A nanobody against Immunity protein 35

The starting design is a nanobody that sits against a largely strand-and-loop surface of Immunity protein 35 from Kibdelosporangium. Every structure and outcome described here is computed rather than measured.

Target sequence: MSPTTEQSIADTLPDSYDADFNTAVAEMVADQAPRVFAVVLEYGEQVEAEIAAWGMALDDYAYMTTADGKTQYLLAEPDNALRYVRNRTNITPHLVWATPSELAAQE

Starting design: EVQLVESGGGLVQPGGSLTLSCAASGFTFSSNGMAWYRQAPGKKRELVAFISNQGDADYMDSVKGRFTISRDNAKNSVYLQMNSLRAEDTAVYYCAAFDFASFTFSWGQGTLVTVSS

Predicted structure:
Amino acid sequence: MSPTTEQSIADTLPDSYDADFNTAVAEMVADQAPRVFAVVLEYGEQVEAEIAAWGMALDDYAYMTTADGKTQYLLAEPDNALRYVRNRTNITPHLVWATPSELAAQE
Amino acid sequence: EVQLVESGGGLVQPGGSLTLSCAASGFTFSSNGMAWYRQAPGKKRELVAFISNQGDADYMDSVKGRFTISRDNAKNSVYLQMNSLRAEDTAVYYCAAFDFASFTFSWGQGTLVTVSS
Repeated sequence: MSPTTEQSIADTLPDSYDADFNTAVAEMVADQAPRVFAVVLEYGEQVEAEIAAWGMALDDYAYMTTADGKTQYLLAEPDNALRYVRNRTNITPHLVWATPSELAAQE
Repeated sequence: EVQLVESGGGLVQPGGSLTLSCAASGFTFSSNGMAWYRQAPGKKRELVAFISNQGDADYMDSVKGRFTISRDNAKNSVYLQMNSLRAEDTAVYYCAAFDFASFTFSWGQGTLVTVSS
């Protein structure tokens, strides 16, 4: 006799208790996901780099937040992101689009 | 209740200037980004200019150098100075507040700008 409790399935597979529903949710997210970018600051000529901001391209605008979370922007287009990060001697900003994880793509 | 009231729209000749104003109430103005959108007949609404709570401004390419967004946190107001106006700038202009915490817009009723010779 195999009693079913609220916790037994959750303990084993919390994210997959309904595979058809989870597949439908994953497909919805994949269909609607915005493109994600970072603004990367290059120090010197290929010496060091850091992420200064993260953003995503949406239908009507791009959203961007500085990496410290203190300032948020709506940008008319993603390339405008480069105007709103530190720009000093020996610092070159780049817009870099994120790509999906290669581990997920190997399946 | 969030309220955004635009003013300053009108009829102007090509090459002319207008200043749009937006008075805001019902939220913490100094903590929000503010934007101007426009919608021309038969076209989708588009982001014209944005100003962050820190005063950094962004513009669509076709208006850069001609339009200036500014804000006055003491008056809870945002402005759009429009210079060198062109026929393609004819649209209803909407003030918008963007709440970054909820990722939602609040909209004004709009003010009509007509650029015609």

Numbering is sequential along each chain, without an antibody scheme, and residues belong to the binder unless marked as the target's. In CDR2, F50 rests on target Y73 and L74, D56 hydrogen-bonds to target Y73, and D58 hydrogen-bonds to target A76, N80 and Y84. From CDR3, F98, F100, F103 and F105 cover a mostly hydrophobic patch that includes target M56, Y61, Y63 and L74. Framework L47 also meets target L74.

Each round makes one or more replacements in the parent, the best design so far, and is judged against it.

Problem 1. Evaluate D56I+D58I: is the predicted binder better, worse or equivalent?

Solution. Far worse. In the parent, D56 bonds to target Y73, and D58 to target N80, Y84 and the A76 backbone. Isoleucine side chains cannot make these hydrogen bonds, a plausible cause, but the variant has no reliable placement and neither replacement can be blamed alone.

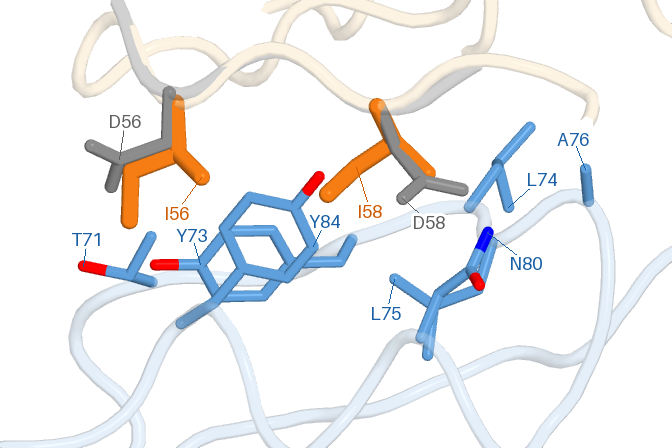
D56I+D58I is laid onto the parent's pose near target Y73, A76, N80 and Y84, with old side chains gray, new ones orange and target residues blue. These views use one predicted model apiece and draw its polar contacts as dashes; the text counts only contacts that most of the models share.

Problem 2. Does D56N weaken the modelled interaction with the target?

Solution. No, it is predicted to tighten, and D56N is carried forward. N56 still lies against target Y73 but gives up the hydrogen bond. In the framework, Y37 gains contact with target D60, and L47 with target A76. Asparagine is about the size of aspartate but uncharged, so it may be easier to shield from water beside an aromatic ring.

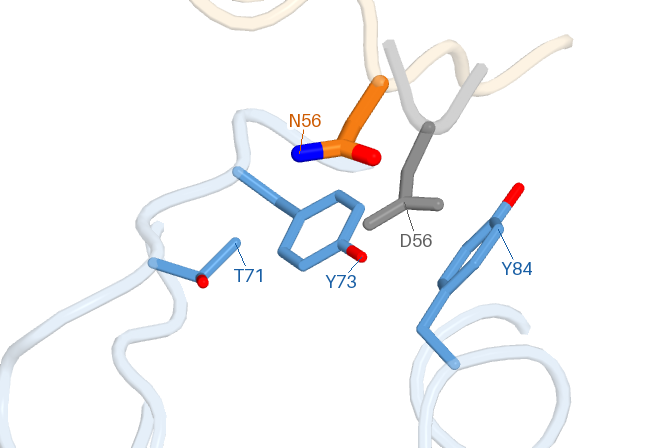
D56N is shown with target T71, Y73 and Y84.

Problem 3. Assess whether N56I damages predicted binding.

Solution. It does; computed binding suffers, and N56 stays. Isoleucine keeps the contact with target Y73 and also reaches target Y84, so touching more of the target is not enough. This CDR2 site may prefer a polar side chain, or accommodate a branched one poorly.

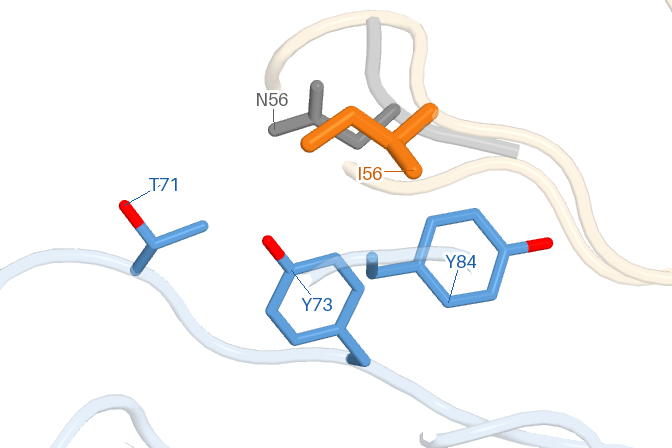
N56I is shown with target T71, Y73 and Y84.

Problem 4. Is Q54G+N56D expected to bring a gain in affinity?

Solution. No, it reduces predicted affinity. In CDR2, Q54 only grazes target K70 and T71, and glycine makes no lasting contact. D56 regains its hydrogen bond to target Y73 and touches target Y84, while Y37 leaves target D60. Undoing round 2 could explain the decline, but the share due to Q54G is unknown.

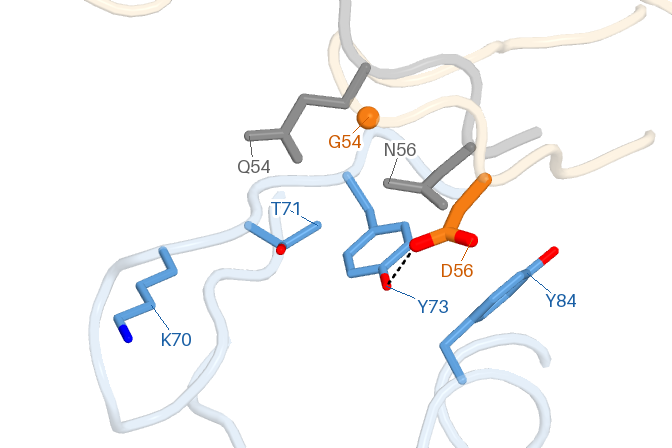
Q54G+N56D appears beside target K70, T71, Y73 and Y84.

Problem 5. Evaluate F50W+D58Y: better, worse or equivalent in the predictions?

Solution. Far worse. The parent's F50 lies on target Y73 and L74, and its D58 now adds a salt bridge with target R83 to its hydrogen bonds. Both replacements add bulk, and tyrosine removes the charge. Crowding or lost polar pairing may be responsible, though the variant yields no dependable structure to check.

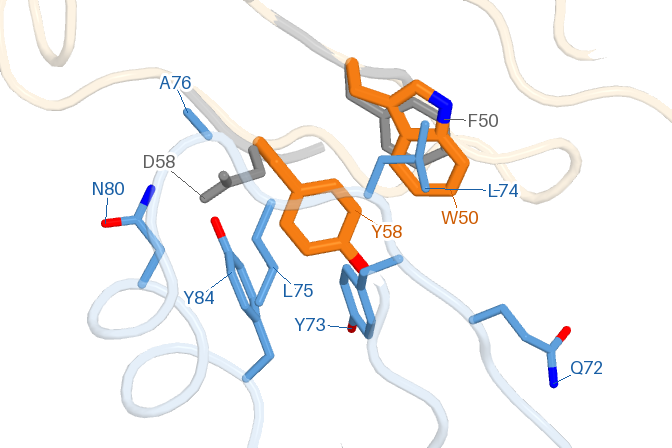
F50W+D58Y is overlaid on the parent's pose near target Y73, L74, N80 and Y84.

Problem 6. Does D58Y+F98N weaken the modelled interaction?

Solution. Yes, the predicted weakening is large. The pair removes the D58 carboxylate and trades the CDR3 ring resting on target L74 for a small amide, a poor match for leucine. Either loss could matter, and the new contacts cannot be assigned with confidence.

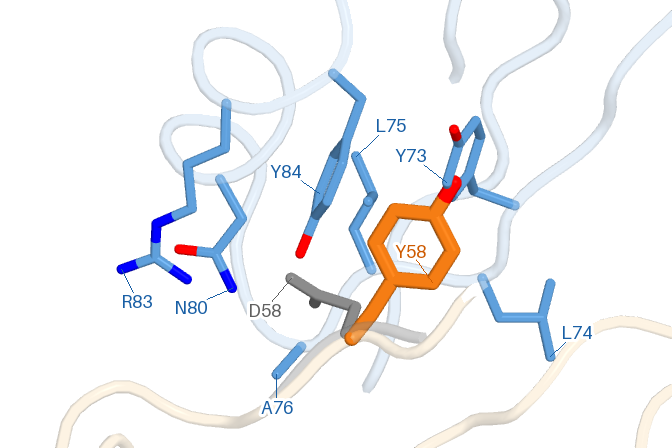
D58Y is overlaid on the parent's pose near target A76, N80, R83 and Y84.

Problem 7. Assess whether A101G damages predicted binding.

Solution. It doesn't; computed binding is about the same, and the parent is kept. Although position 101 lies in CDR3, neither alanine nor glycine holds a contact with the target, so losing the methyl group probably costs little.

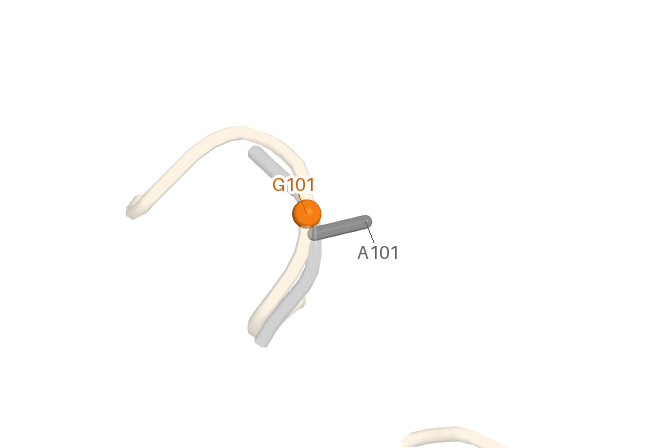
A101G is shown with no target residue close enough to draw.

Problem 8. Is F50R+Q54D a gain-of-affinity pair in the predictions?

Solution. No, predicted affinity falls sharply, and how the variant would sit is uncertain. Arginine brings a charge to where F50 covers target Y73 and L74, and aspartate replaces a glutamine that just brushes target K70 and T71. Burying charge on a hydrophobic surface is usually costly, but this round does not separate the replacements.

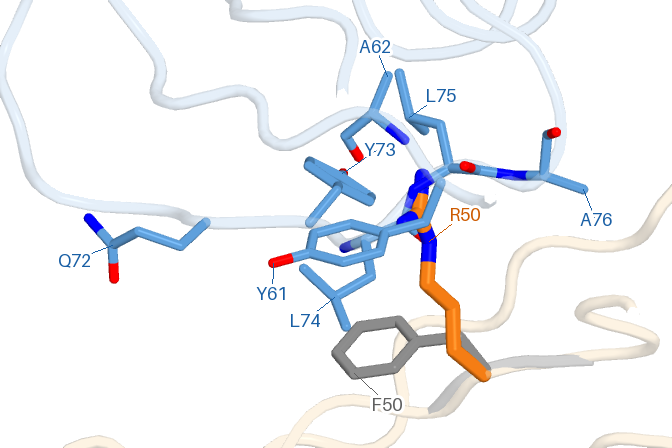
F50R is overlaid on the parent's pose near target Y61, Y73 and L74.

Problem 9. Evaluate S31D+A57T: is the modelled binder better, worse or equivalent?

Solution. Better, and both replacements pass into the new parent. Position 31, in CDR1, has no persistent target contact before or after. Position 57, in CDR2, keeps its hydrogen bond to target Y84, made through the binder's backbone. The contacts do not explain the gain, and neither replacement can take sole credit.

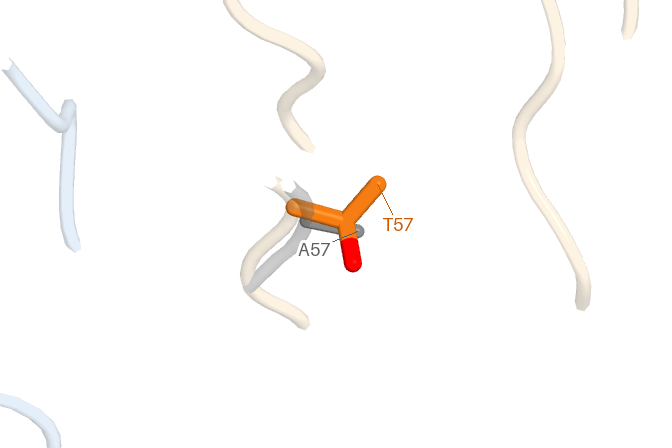
A57T is shown with no target residue near enough to include.

Problem 10. Does F50L weaken the predicted interaction?

Solution. No, it is essentially unaffected in the model, and F50 stays. Leucine leaves target Y73, keeps target L74 and adds target L75 and A76. S52 and Q54 gain hydrogen bonds to the backbone of target Q72, and Q54 settles against target T71. Meanwhile R45 loses a salt bridge with target D60, L47 leaves target L74, and F100 leaves target Q72. The gains and losses may roughly cancel.

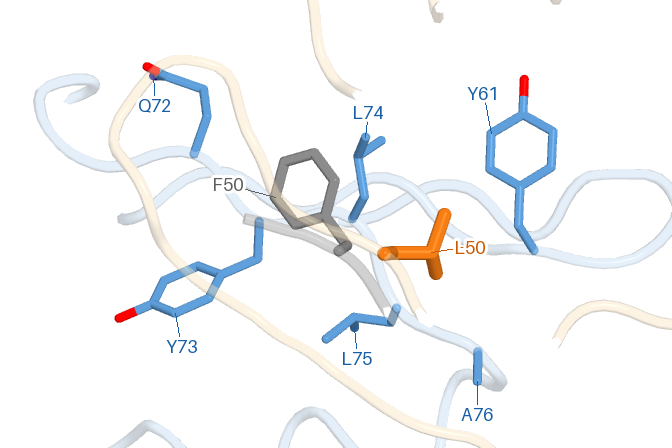
F50L is shown among target Y73, L74, L75 and A76.

Problem 11. Assess whether S52N damages computed binding.

Solution. It doesn't; predicted binding improves, and S52N joins the parent. The CDR2 serine scarcely reaches target Q72, whereas asparagine hydrogen-bonds to that residue's backbone. Q54 also gains a hydrogen bond to target T71. The longer side chain seems to bridge the gap to this target strand and may steady the neighbouring loop.

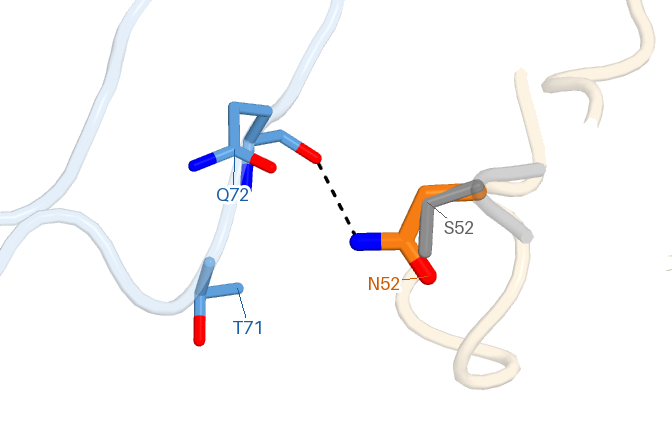
S52N appears beside target T71 and Q72.

Problem 12. Is F103W predicted to be a gain-of-affinity replacement?

Solution. No, expected affinity is about unchanged, and F103 stays. Either CDR3 ring lies against target M56 and Y63. Tryptophan adds a hydrogen bond to target Y61, but Y37 loses contact with target D60. The site appears to accept a larger aromatic group without rewarding it.

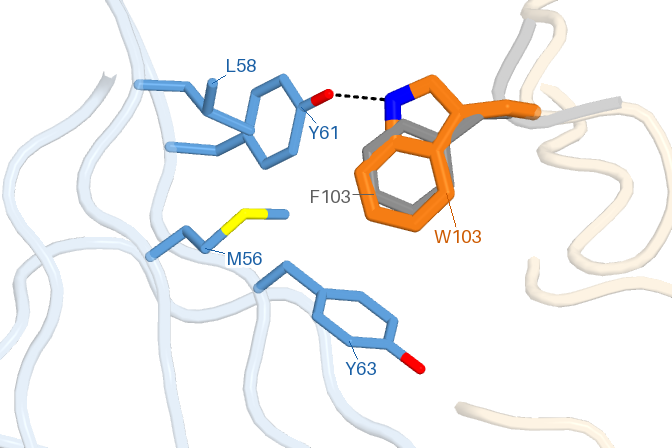
F103W is shown with target M56, L58, Y61 and Y63.

Problem 13. Evaluate F50M: is the predicted binder better, worse or equivalent?

Solution. Far worse. Methionine keeps target L74 but exchanges target Y73 for target Y61 and L75. F98 gains target Y61 and F100 gains target L74, while L47 and F105 both lose target L74. Leucine also gives up target Y73 without penalty in an earlier parent, so that loss alone is a poor explanation. Flexible, unbranched methionine may support the surrounding hydrophobic cluster less well.

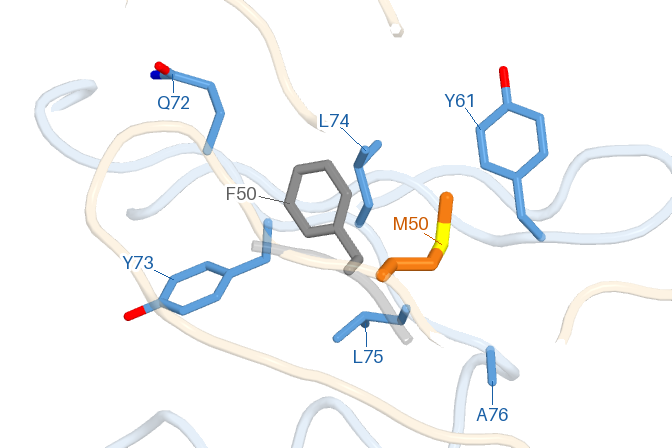
F50M is shown among target Y61, Y73, L74 and L75.

Problem 14. Does N56S+D58I weaken the modelled interaction?

Solution. Yes, it is predicted to weaken greatly, and no trustworthy arrangement emerges. Serine offers target Y73 less surface than N56 does, and isoleucine cannot reproduce the hydrogen bonds of D58 or its salt bridge with target R83. The result resembles the other pairs that remove D58, though N56S may contribute.

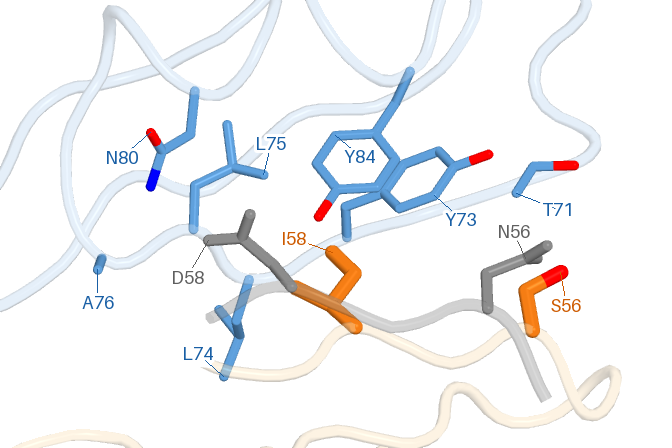
N56S+D58I is overlaid on the parent's pose near target Y73, A76, N80 and Y84.

Problem 15. Assess whether T57M damages predicted binding.

Solution. It doesn't; modelled binding is stable, and the parent keeps T57. Both residues hydrogen-bond to target Y84 through their backbone, which probably explains why this exchange of side chains matters little.

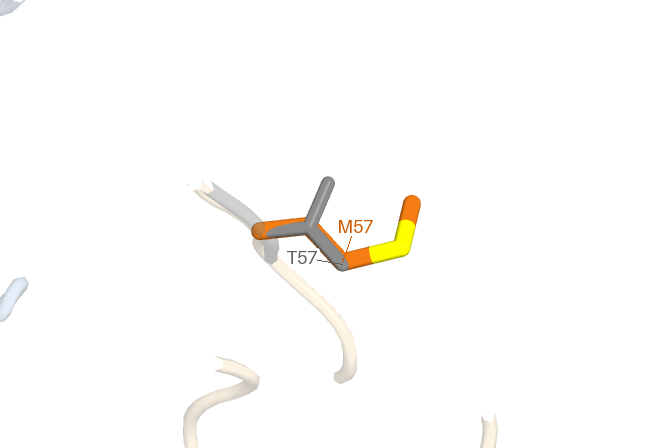
T57M is shown with no target residue within drawing range.

Problem 16. Is N52L+Y59Q expected to bring a gain in affinity?

Solution. No, predicted affinity drops steeply, and the variant cannot be placed reliably. Leucine lacks the amide with which N52 bonds to the backbone of target Q72. Y59, also in CDR2, bonds to target N80 through its own backbone, as glutamine could in principle, although its ring may help support the loop. The two effects remain unseparated.

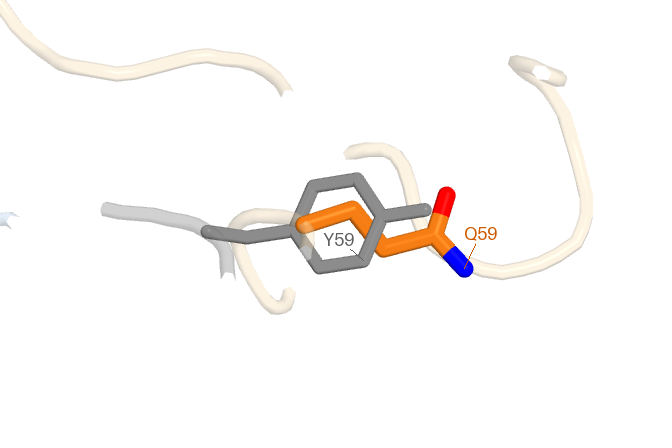
Y59Q is shown with no target residue close enough to draw.

Problem 17. Evaluate D58F: better, worse or equivalent in the predictions?

Solution. Worse, so D58 stays. Phenylalanine touches target L74, L75, A76, N80 and Y84 but forfeits the aspartate's hydrogen bonds and salt bridge. The backbone bond from T57 to target Y84 disappears, that of Y59 shifts from target N80 to target Y84, and Y37 leaves target D60. This lone replacement suggests that broad packing cannot make up for well-matched polar contacts here.

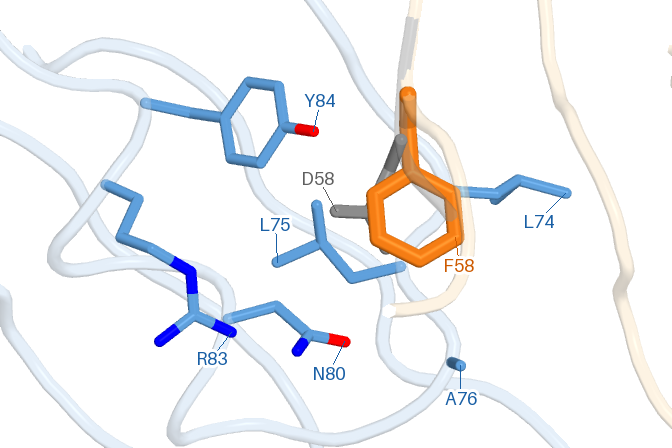
D58F is shown among target L74, L75, A76, N80, R83 and Y84.

The best design overall comes from round 11 and carries S31D+S52N+D56N+A57T. It is predicted to bind far better than the start, with a confidently modelled interface.

Final design: EVQLVESGGGLVQPGGSLTLSCAASGFTFSDNGMAWYRQAPGKKRELVAFINNQGNTDYMDSVKGRFTISRDNAKNSVYLQMNSLRAEDTAVYYCAAFDFASFTFSWGQGTLVTVSS

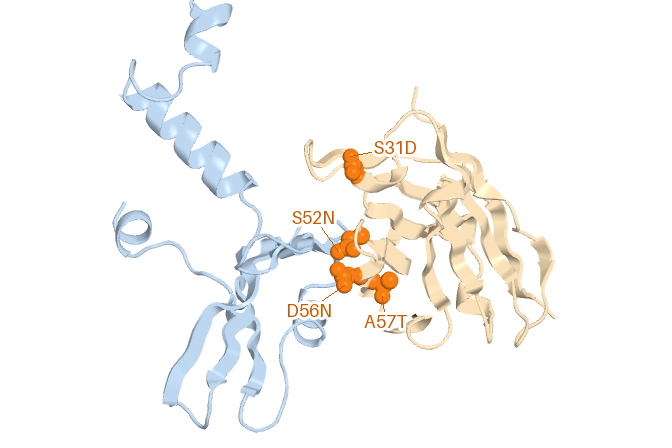
The whole final complex shows the target in pale blue and the binder in pale orange, with side chains that differ from the start as orange spheres.

Against this target, the predictions favor a hydrophobic cluster bordered by well-placed polar groups. L47, F50, F98 and F105 surround target L74, while F100 and F103 cover target Y63. Position 50 accepts phenylalanine or leucine, and position 103 phenylalanine or tryptophan.

Along CDR2, they favor aspartate at 58, to engage target A76, N80, R83 and Y84; asparagine at 52, to reach the backbone of target Q72; and neutral, polar asparagine at 56, against target Y73. D31 and T57 are favored as a pair for reasons the contacts leave open, while methionine at 57 and glycine at 101 make little difference.

The predictions argue against methionine at 50, aspartate or isoleucine at 56, and phenylalanine at 58. Tryptophan or arginine at 50, leucine at 52, glutamine at 59 and asparagine at 98 deserve caution, though each appears only in a pair. The most consistent thing to avoid is giving up D58, since every variant without it falls below its parent.